# Nanobody design against an Lrp/AsnC family regulator

A loop phenylalanine, lying just ahead of an acidic stretch, was the most distinctive residue of this site on the Lrp/AsnC family transcriptional regulator from Aggregatibacter actinomycetemcomitans. The structures were modeled, so every effect on binding below is a prediction and not a measurement.

Target sequence: VRFIQVFADSIIPNFYVVYFLYWKDQHALHPKKLNCNLLVYVQGTFFEEDPELKERFIFEVKLIPQITECHLMAGSYDFILKMWVSDLEEFNSIKNKYLTKDIGIKTLKSEVSLKTVKSTTELPL

Starting nanobody (VHH) sequence: QVQLQESGGGLVQAGGSLRLSCAASGSIYDTSNITWYRQAPGKQREWVATMYKGGIKTYASSVEGRFTLSRDNAKNTVYLQMNSLKPEDTAVYYCNLFRKEKSYWGQGTQVTVSS

Structure prediction before any mutation:
């Protein structure tokens, strides 16, 4: 599908408008249908303590469907992401294309989950 | 509304230099991070460099050492000095800023580097 036909004469950034909309149209909503076999946690830092930089980061992260959780952190890192991808090639593609210095990211540290020992949305009473 | 205007593109031989300008209309330019992107025909848009409002300058590895950002706050203008240009640098160059959940883009300036 050619997204440009809808916005044919617009110079629209392909980072999140063209590819995100196209990408959503291609994937029906189940992780197994998306071949999401690899869980990666990503921690990172920002270049500056700037609320507008954080707003851009938050906006861009929300557009990446492989990122299923994002938290701003207090401590030695500024944020943590939970990512589901099909393989390391997909992970590196997303990292190199979207998790870059233009959205404020200074450093990244990625760690692949070897085994999920417990995962629940239920909070303790 | 912020409007951005790129200028300074053109045709240049490999090894040459160009200086691109990104001028803003409006009053918010000195409080925003300014980013340069480029897009060659048939390719995805590529990040080139970012000037943070705090003065930090960052560059893609493909251009580091050859491209230099600078800023003239009085003119609301960010410059991209491009030296040692290669045919691979041929693209339309865009400047961008992001503010209050909205991206603002210029119309782009063509840079063509002949071998």
């Amino acid at each position: 599908v050619r997204f440009i036909q809808v916005f044919a004469d617009s110079i629209i950034p392909n980072f999140y408008v063209v590819y995100f909309l196209y990408w959503k149209d291609q994937h029906a909503l189940h992780p197994k249908k998306l071949n999401c076999n690899l869980l990666v946690y990503v921690q990172g830092t920002f270049f500056e303590e700037d609320p507008e930089l954080k707003e851009r980061f938050i906006f861009e992260v929300k557009l990446i469907p492989q990122i299923t959780e994002c938290h701003l952190m207090a401590g030695s890192y500024d944020f943590i992401l939970k990512m589901w991808v099909s393989d390391l090639e997909e992970f590196n593609s997303i990292k190199n294309k979207y998790l870059t210095k233009d959205i404020g990211i200074k450093t990244l540290k990625s760690e692949v989950s070897l085994k999920t020992v417990k995962s629940t949305t239920e909070l303790p009473l | 509304q912020v409007q951005l205007q790129e200028s300074g593109g053109g045709l240049v031989q490999a090894g040459g230099s160009l200086r691109l300008s990104c001028a803003a209309s409006g009053s918010i330019y000195d409080t925003s991070n300014i980013t340069w992107y480029r897009q060659a025909p048939g390719k995805q848009r590529e990040w080139v460099a970012t000037m943070y409002k705090g003065g930090i300058k960052t560059y893609a590895s493909s251009v580091e050492g050859r491209f230099t950002l600078s800023r003239d706050n009085a003119k609301n203008t960010v410059y991209l000095q491009m030296n040692s240009l290669k045919p691979e640098d041929t693209a339309v160059y865009y400047c961008n800023l992001f503010r209050k959940e909205k991206s603002y883009w210029g119309q782009g300036t063509q840079v063509t580097v002949s071998s």

Residues were numbered sequentially along each chain, without an antibody scheme. A script chose the changes and made them on the current lead, the best design so far.

Round 1. S103H changed a CDR3 serine whose contacts were unknown, because the starting nanobody could not be placed reliably on the target. The variant ranked better and became the current lead. His103 lay against target Arg56 and hydrogen-bonded to Glu60, which suggested that the ring gave CDR3 a foothold on this helix.

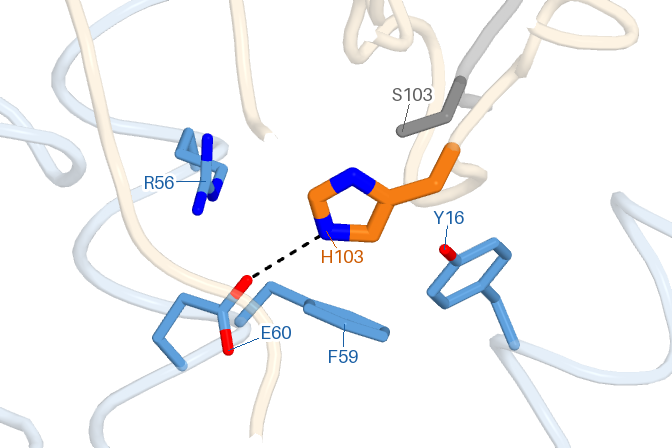
S103H is shown with the old side chain in gray, the new one in orange, and target Tyr16, Arg56, Phe59 and Glu60 in blue. Throughout, dashed lines are the polar contacts of just the one model drawn; the text follows the consensus of the predictions, so the two can differ.

Round 2. G54A added a methyl group to a CDR2 glycine whose backbone hydrogen-bonded to target Glu48. Computed binding went down sharply, and the change was dropped. No dependable binding arrangement remained. With the neighbors it then had, the loop may have needed glycine's flexibility to offer its backbone to the glutamate.

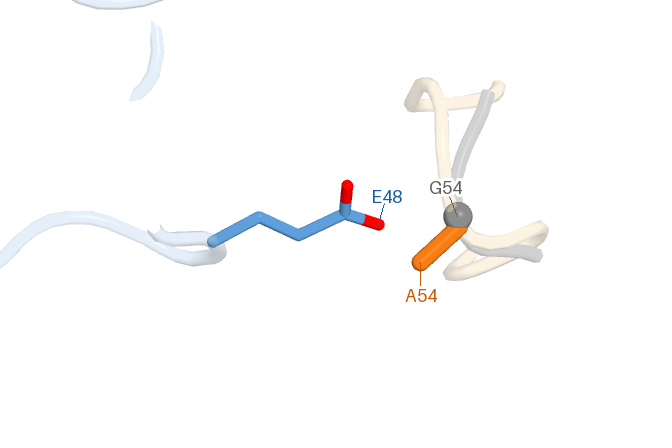
G54A is overlaid on the earlier pose beside target Glu48.

Round 3. G54M and G55H replaced that same glycine and the next one, which only grazed target Glu48. The pair came out far behind in the prediction and was discarded. The model could not settle on a complex. Two large side chains may have distorted CDR2, although their effects could not be separated.

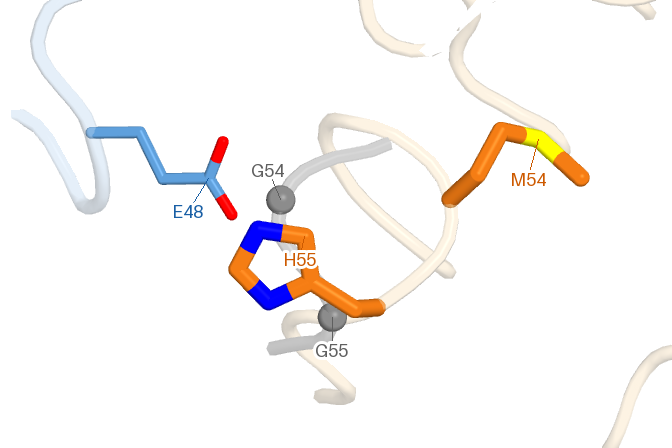
G54M and G55H are laid onto the earlier pose near target Glu48.

Round 4. Y52K in CDR2 came with E101N in CDR3. Binder Tyr52 had rested on target Phe47, Leu53 and Gly104 and hydrogen-bonded to the backbone of Lys101 and Gly104. Binder Glu101 had made a backbone hydrogen bond to target Glu55, despite their like charges. The variant ranked far worse and was set aside. Its position on the target was uncertain, and any relief of charge repulsion apparently failed to offset what was lost, probably including the ring's packing.

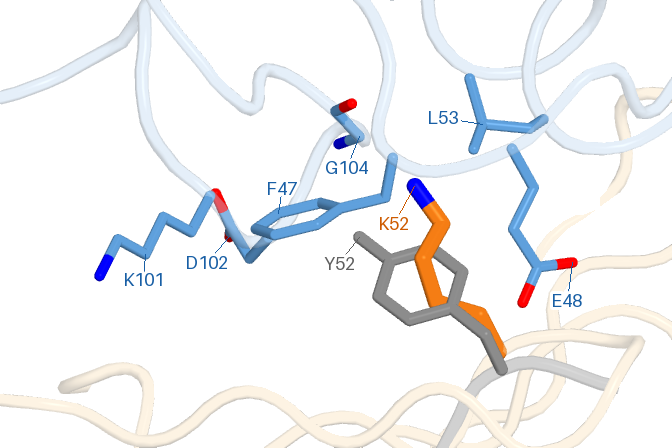
Y52K is overlaid on the earlier pose among target Phe47, Leu53, Lys101 and Gly104.

Round 5. Y52F removed that tyrosine's hydroxyl, while K53L replaced a CDR2 lysine that lay against target Asp50 and formed salt bridges with Asp50 and Glu52. Together they were predicted to weaken binding greatly, and neither was kept. No reliable placement emerged. Losing the hydroxyl's hydrogen bonding, the positive charge, or both could have been responsible.

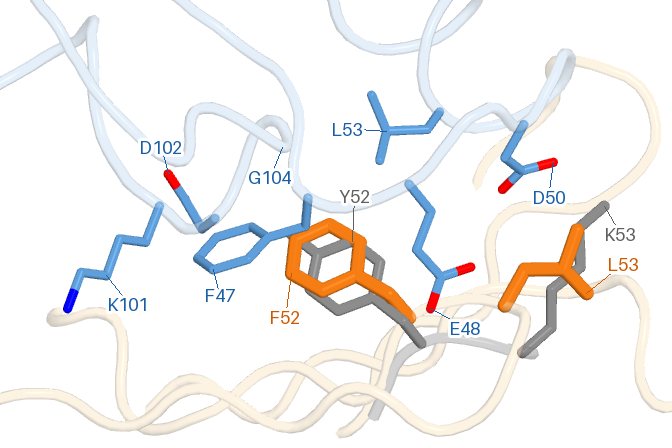
Y52F and K53L are laid onto the earlier pose with target Phe47, Asp50, Leu53 and Gly104.

Round 6. Y52T, made alone, put a short, branched residue where the tyrosine had met target Phe47, Leu53 and Gly104. The result was a far poorer predicted binder, so the current lead stood. The model again found no convincing complex. Threonine has a hydroxyl too, but presumably lacked the reach and broad face needed to cover this hydrophobic patch.

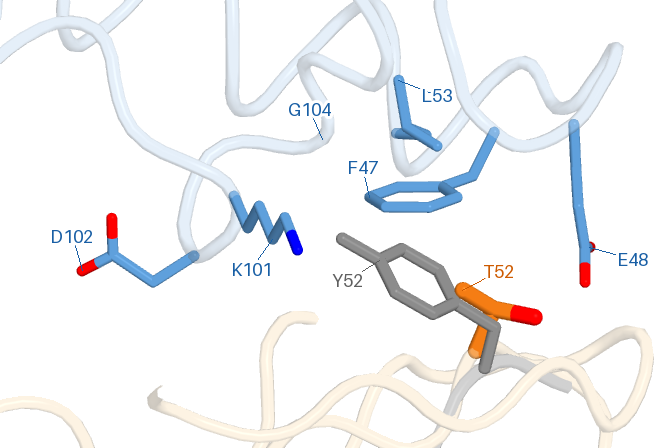
Y52T is overlaid on the earlier pose near target Phe47, Leu53, Lys101 and Gly104.

Round 7. I56R and T58V altered CDR2, where Ile56 had touched target Phe47 and Glu48, and Thr58 had touched Phe47. Computed binding went up, and both changes were carried forward. Binder Arg56 stayed against Phe47 and formed a salt bridge with Glu48, while Val58 met target Phe47 and Lys101. Charge pairing, added nonpolar contact, or both seemingly outweighed the losses: Gly54's bond to Glu48, Tyr52's packing with Gly104, and Lys53's packing with Asp50.

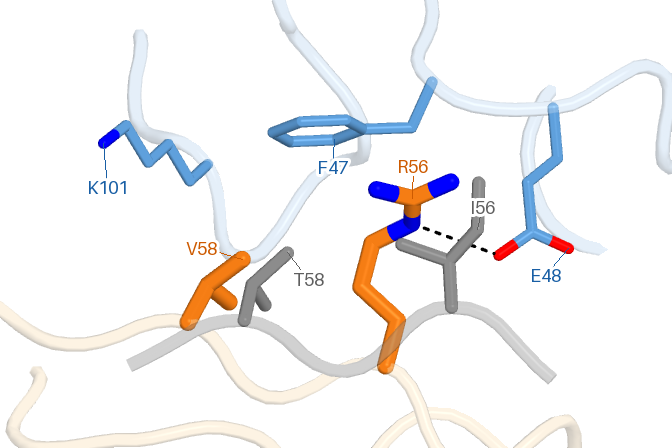
I56R and T58V are shown with target Phe47, Glu48 and Lys101.

Round 8. H103Y exchanged the CDR3 histidine that leaned on target Arg56 and bonded to Glu60. It came out ahead in the prediction and joined the current lead. Tyr103 hydrogen-bonded to target Arg56 and Glu60 and lay against both, as well as Phe59. The longer aromatic side chain probably suited this mix of charged and nonpolar helix surface, even though binder Val58 lost touch with target Lys101.

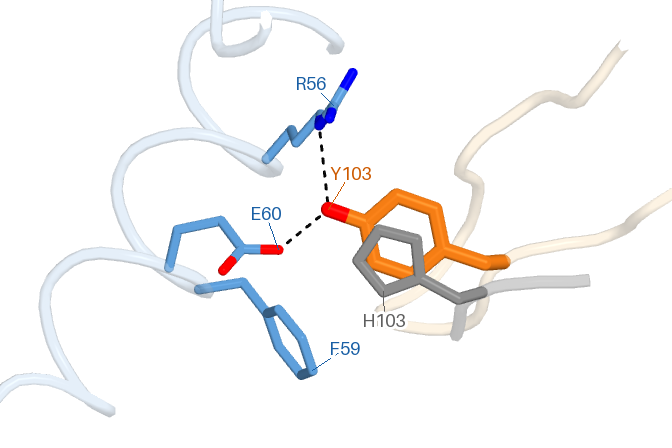
H103Y is shown beside target Arg56, Phe59 and Glu60.

Round 9. Y52L placed an aliphatic side chain where the tyrosine now contacted target Phe47, Glu48 and Leu53. The variant ranked far worse and was dropped. Leucine touched the same residues, so its own contacts did not explain the result. Elsewhere, binder Lys53 and Val58 gained packing, while Asn33, Tyr37 and Arg56 lost theirs with target Glu52, Asp102 and Glu48, respectively. The ring may have helped seat the wider interface.

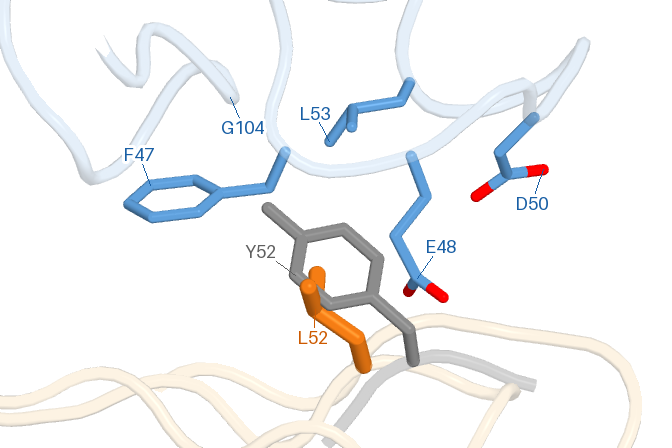
Y52L is shown among target Phe47, Glu48 and Leu53.

Round 10. S32T enlarged a CDR1 serine that only brushed target Glu52. It was predicted to weaken binding, and serine stayed. Thr32 gained a hydrogen bond to Glu52, but neighboring Asn33 stopped packing against that glutamate. The new bond may have been worth less than the contact it displaced.

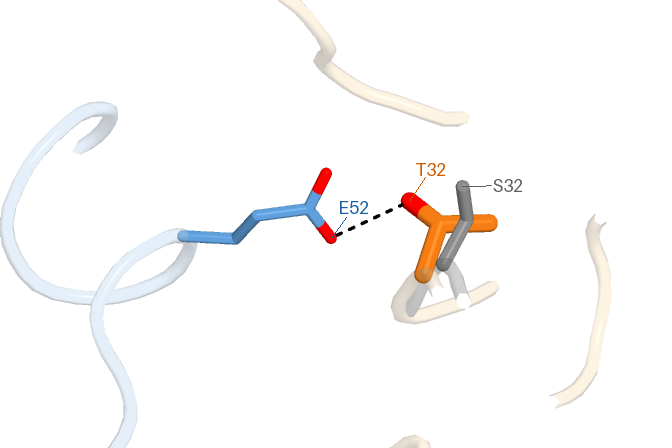
S32T is shown next to target Glu52.

Round 11. Y103L replaced the CDR3 tyrosine that spanned target Arg56, Phe59 and Glu60. Computed binding fell steeply, so the tyrosine was retained. Leu103 still touched Arg56 and Phe59 but made no hydrogen bonds and missed Glu60. Binder Asn33 and Glu101 also lost contacts, although Tyr52 regained its bond to the backbone of target Lys101. Nonpolar bulk alone appeared insufficient on this helix.

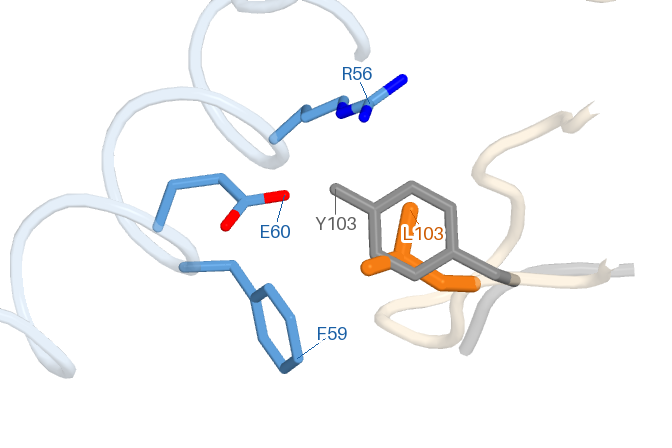
Y103L is shown against target Arg56, Phe59 and Glu60.

Round 12. Y52W, K53Y and F98D were made together. Binder Tyr52 had covered target Phe47, Glu48 and Leu53, Lys53 had paired with Asp50 and Glu52, and Phe98 in CDR3 had rested on target Glu55, Arg56 and Phe59. This far poorer predicted binder was discarded. It could not be positioned with confidence. Crowding by tryptophan, lost salt bridges and a new acid near Glu55 were all plausible causes.

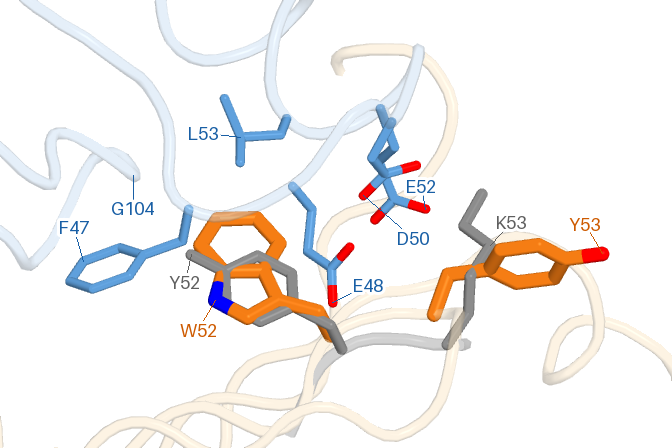
Y52W and K53Y are laid onto the earlier pose with target Phe47, Asp50, Glu52 and Leu53.

Round 13. N33H in CDR1 accompanied R56D in CDR2. Asn33 had hydrogen-bonded to target Asp50 and held Glu52 through packing and a backbone bond. Binder Arg56 had lain along Phe47 and Glu48, bonding to the former's backbone and pairing with the latter's charge. The variant came out behind in the prediction and was not kept. The nanobody shifted, with His33 bonding to Asp50 and touching Leu53, and Tyr52 recovering its bonds to the target backbone. Asp56 still met Phe47 but put a negative charge near Glu48, a likely though unisolated penalty.

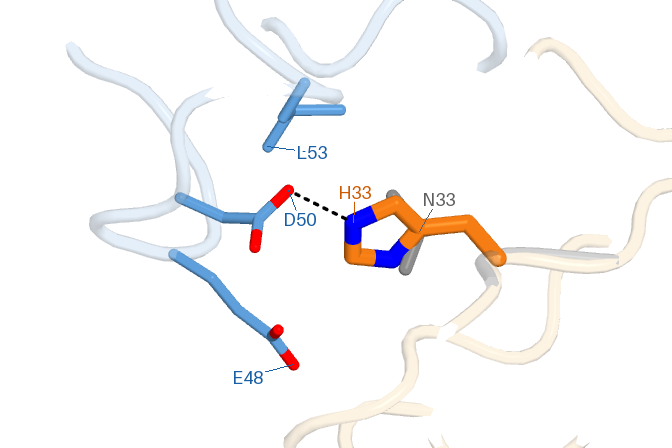
N33H is shown with target Glu48, Asp50 and Leu53, with the old binder laid onto the new pose.

Round 14. N33Y alone replaced the asparagine that engaged target Asp50 and Glu52. It ranked far worse, leaving the current lead in place. Tyr33 pressed against target Glu52, Leu53 and Arg56 without the earlier hydrogen bonds, and binder Lys53 lost its salt bridge to Asp50. The large ring may have crowded this polar network.

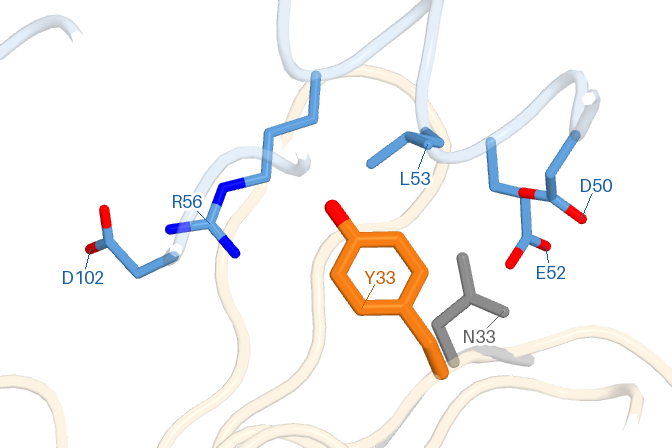
N33Y is shown among target Asp50, Glu52, Leu53 and Arg56.

Round 15. T31H, Y52R and R56H changed a CDR1 threonine that skimmed target Glu52, along with the CDR2 tyrosine and arginine that shared Phe47 and Glu48. The set was predicted to weaken binding severely and was dropped. His31 remained marginal, Arg52 only bonded to the backbone of target Lys101, and His56 made no lasting contact. Uncovering Phe47 and Glu48 probably contributed.

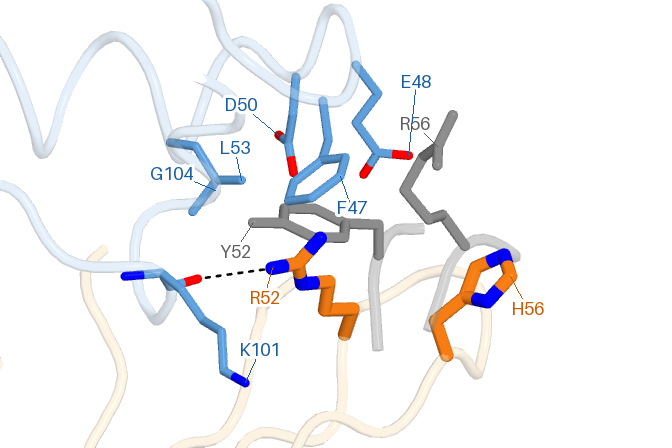
Y52R and R56H are shown with target Phe47, Glu48, Leu53 and Lys101.

Round 16. T31Q and S32A altered CDR1 residues at the fringe of target Glu52, and Y52S removed the ring lying on Phe47, Glu48 and Leu53. Computed binding went far down, and none was retained. The nanobody moved, Gln31 and Ala32 had no stable partners, and Ser52 hydrogen-bonded to Glu48. Gains elsewhere, including a salt bridge from binder Arg99 to target Glu52, apparently could not replace the lost ring and Asn33's hold on Glu52.

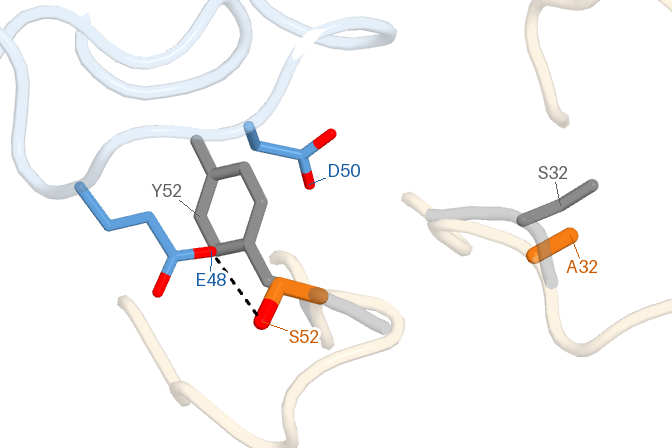
Y52S and S32A are shown with target Glu48 and Asp50, with the old binder overlaid on the new pose.

Round 17. T31K, N33I and G54S were combined. Thr31 had grazed target Glu52, Asn33 had bonded to Asp50 and Glu52, and Gly54 no longer had a steady partner. The variant ranked better and became the current lead. Lys31 stayed peripheral, while Ile33 gave up Asp50, kept the backbone bond and packing with Glu52, and reached Leu53. Ser54 hydrogen-bonded to Glu48, and binder Lys53 gained packing with Glu52. Position 54 may have accepted serine because it was small and polar, or because glycine's backbone bond was already gone. No single change could be credited.

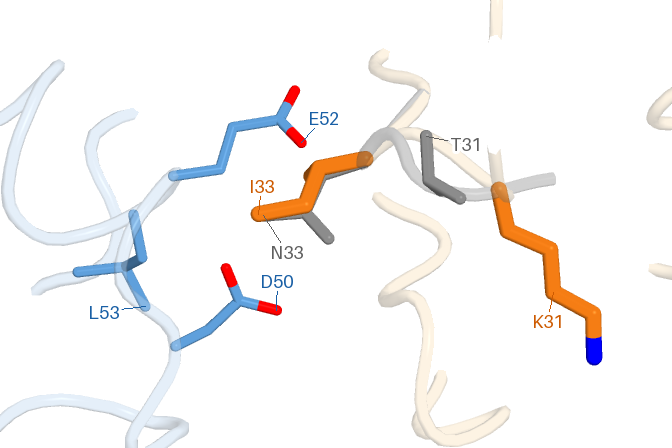
N33I and T31K are shown with target Asp50, Glu52 and Leu53, with the old binder laid onto the new pose.

The round 17 design was the best overall and a far better predicted binder than the start, with a confidently modeled interface. It carried T31K, N33I, G54S, I56R, T58V and S103Y, the last by way of histidine.

Final sequence: QVQLQESGGGLVQAGGSLRLSCAASGSIYDKSIITWYRQAPGKQREWVATMYKSGRKVYASSVEGRFTLSRDNAKNTVYLQMNSLKPEDTAVYYCNLFRKEKYYWGQGTQVTVSS

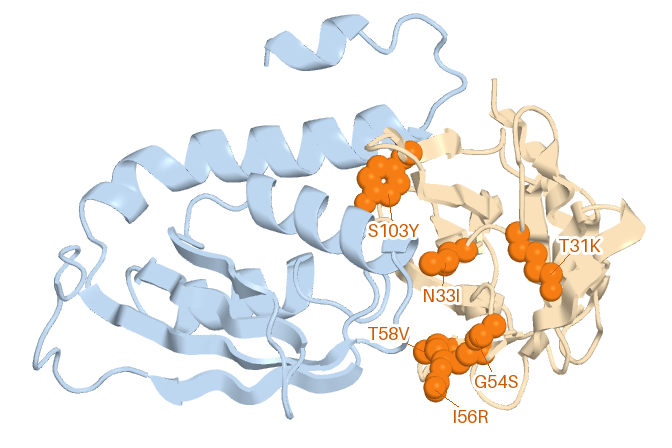
The final complex is shown with the target in pale blue, the binder in pale orange, and side chains that differ from the start as orange spheres.

The predictions favored aromatic contacts surrounded by partners for the target's acids. In CDR2, that meant Tyr52 over target Phe47 and Leu53, positive Lys53 beside Asp50 and Glu52, and positive Arg56 beside Glu48, supported by small polar Ser54 and nonpolar Val58. In CDR3, they favored Phe98 and Tyr103 against target Arg56 and Phe59, with position 103 doing best as a ring that also hydrogen-bonded to Glu60. Medium-sized Ile33 met target Glu52 and Leu53, while framework Tyr37 and Trp47 covered target Asp102.

The predictions argued against replacing Tyr52, since every variant lacking it ranked far worse. Leucine at 103, tyrosine at 33, threonine at 32 and, in the early background, alanine at 54 each fell behind alone. Bulky residues at 54 and 55, loss of Lys53, and acids at 56 or 98 also looked best avoided, although these were tried only in combinations.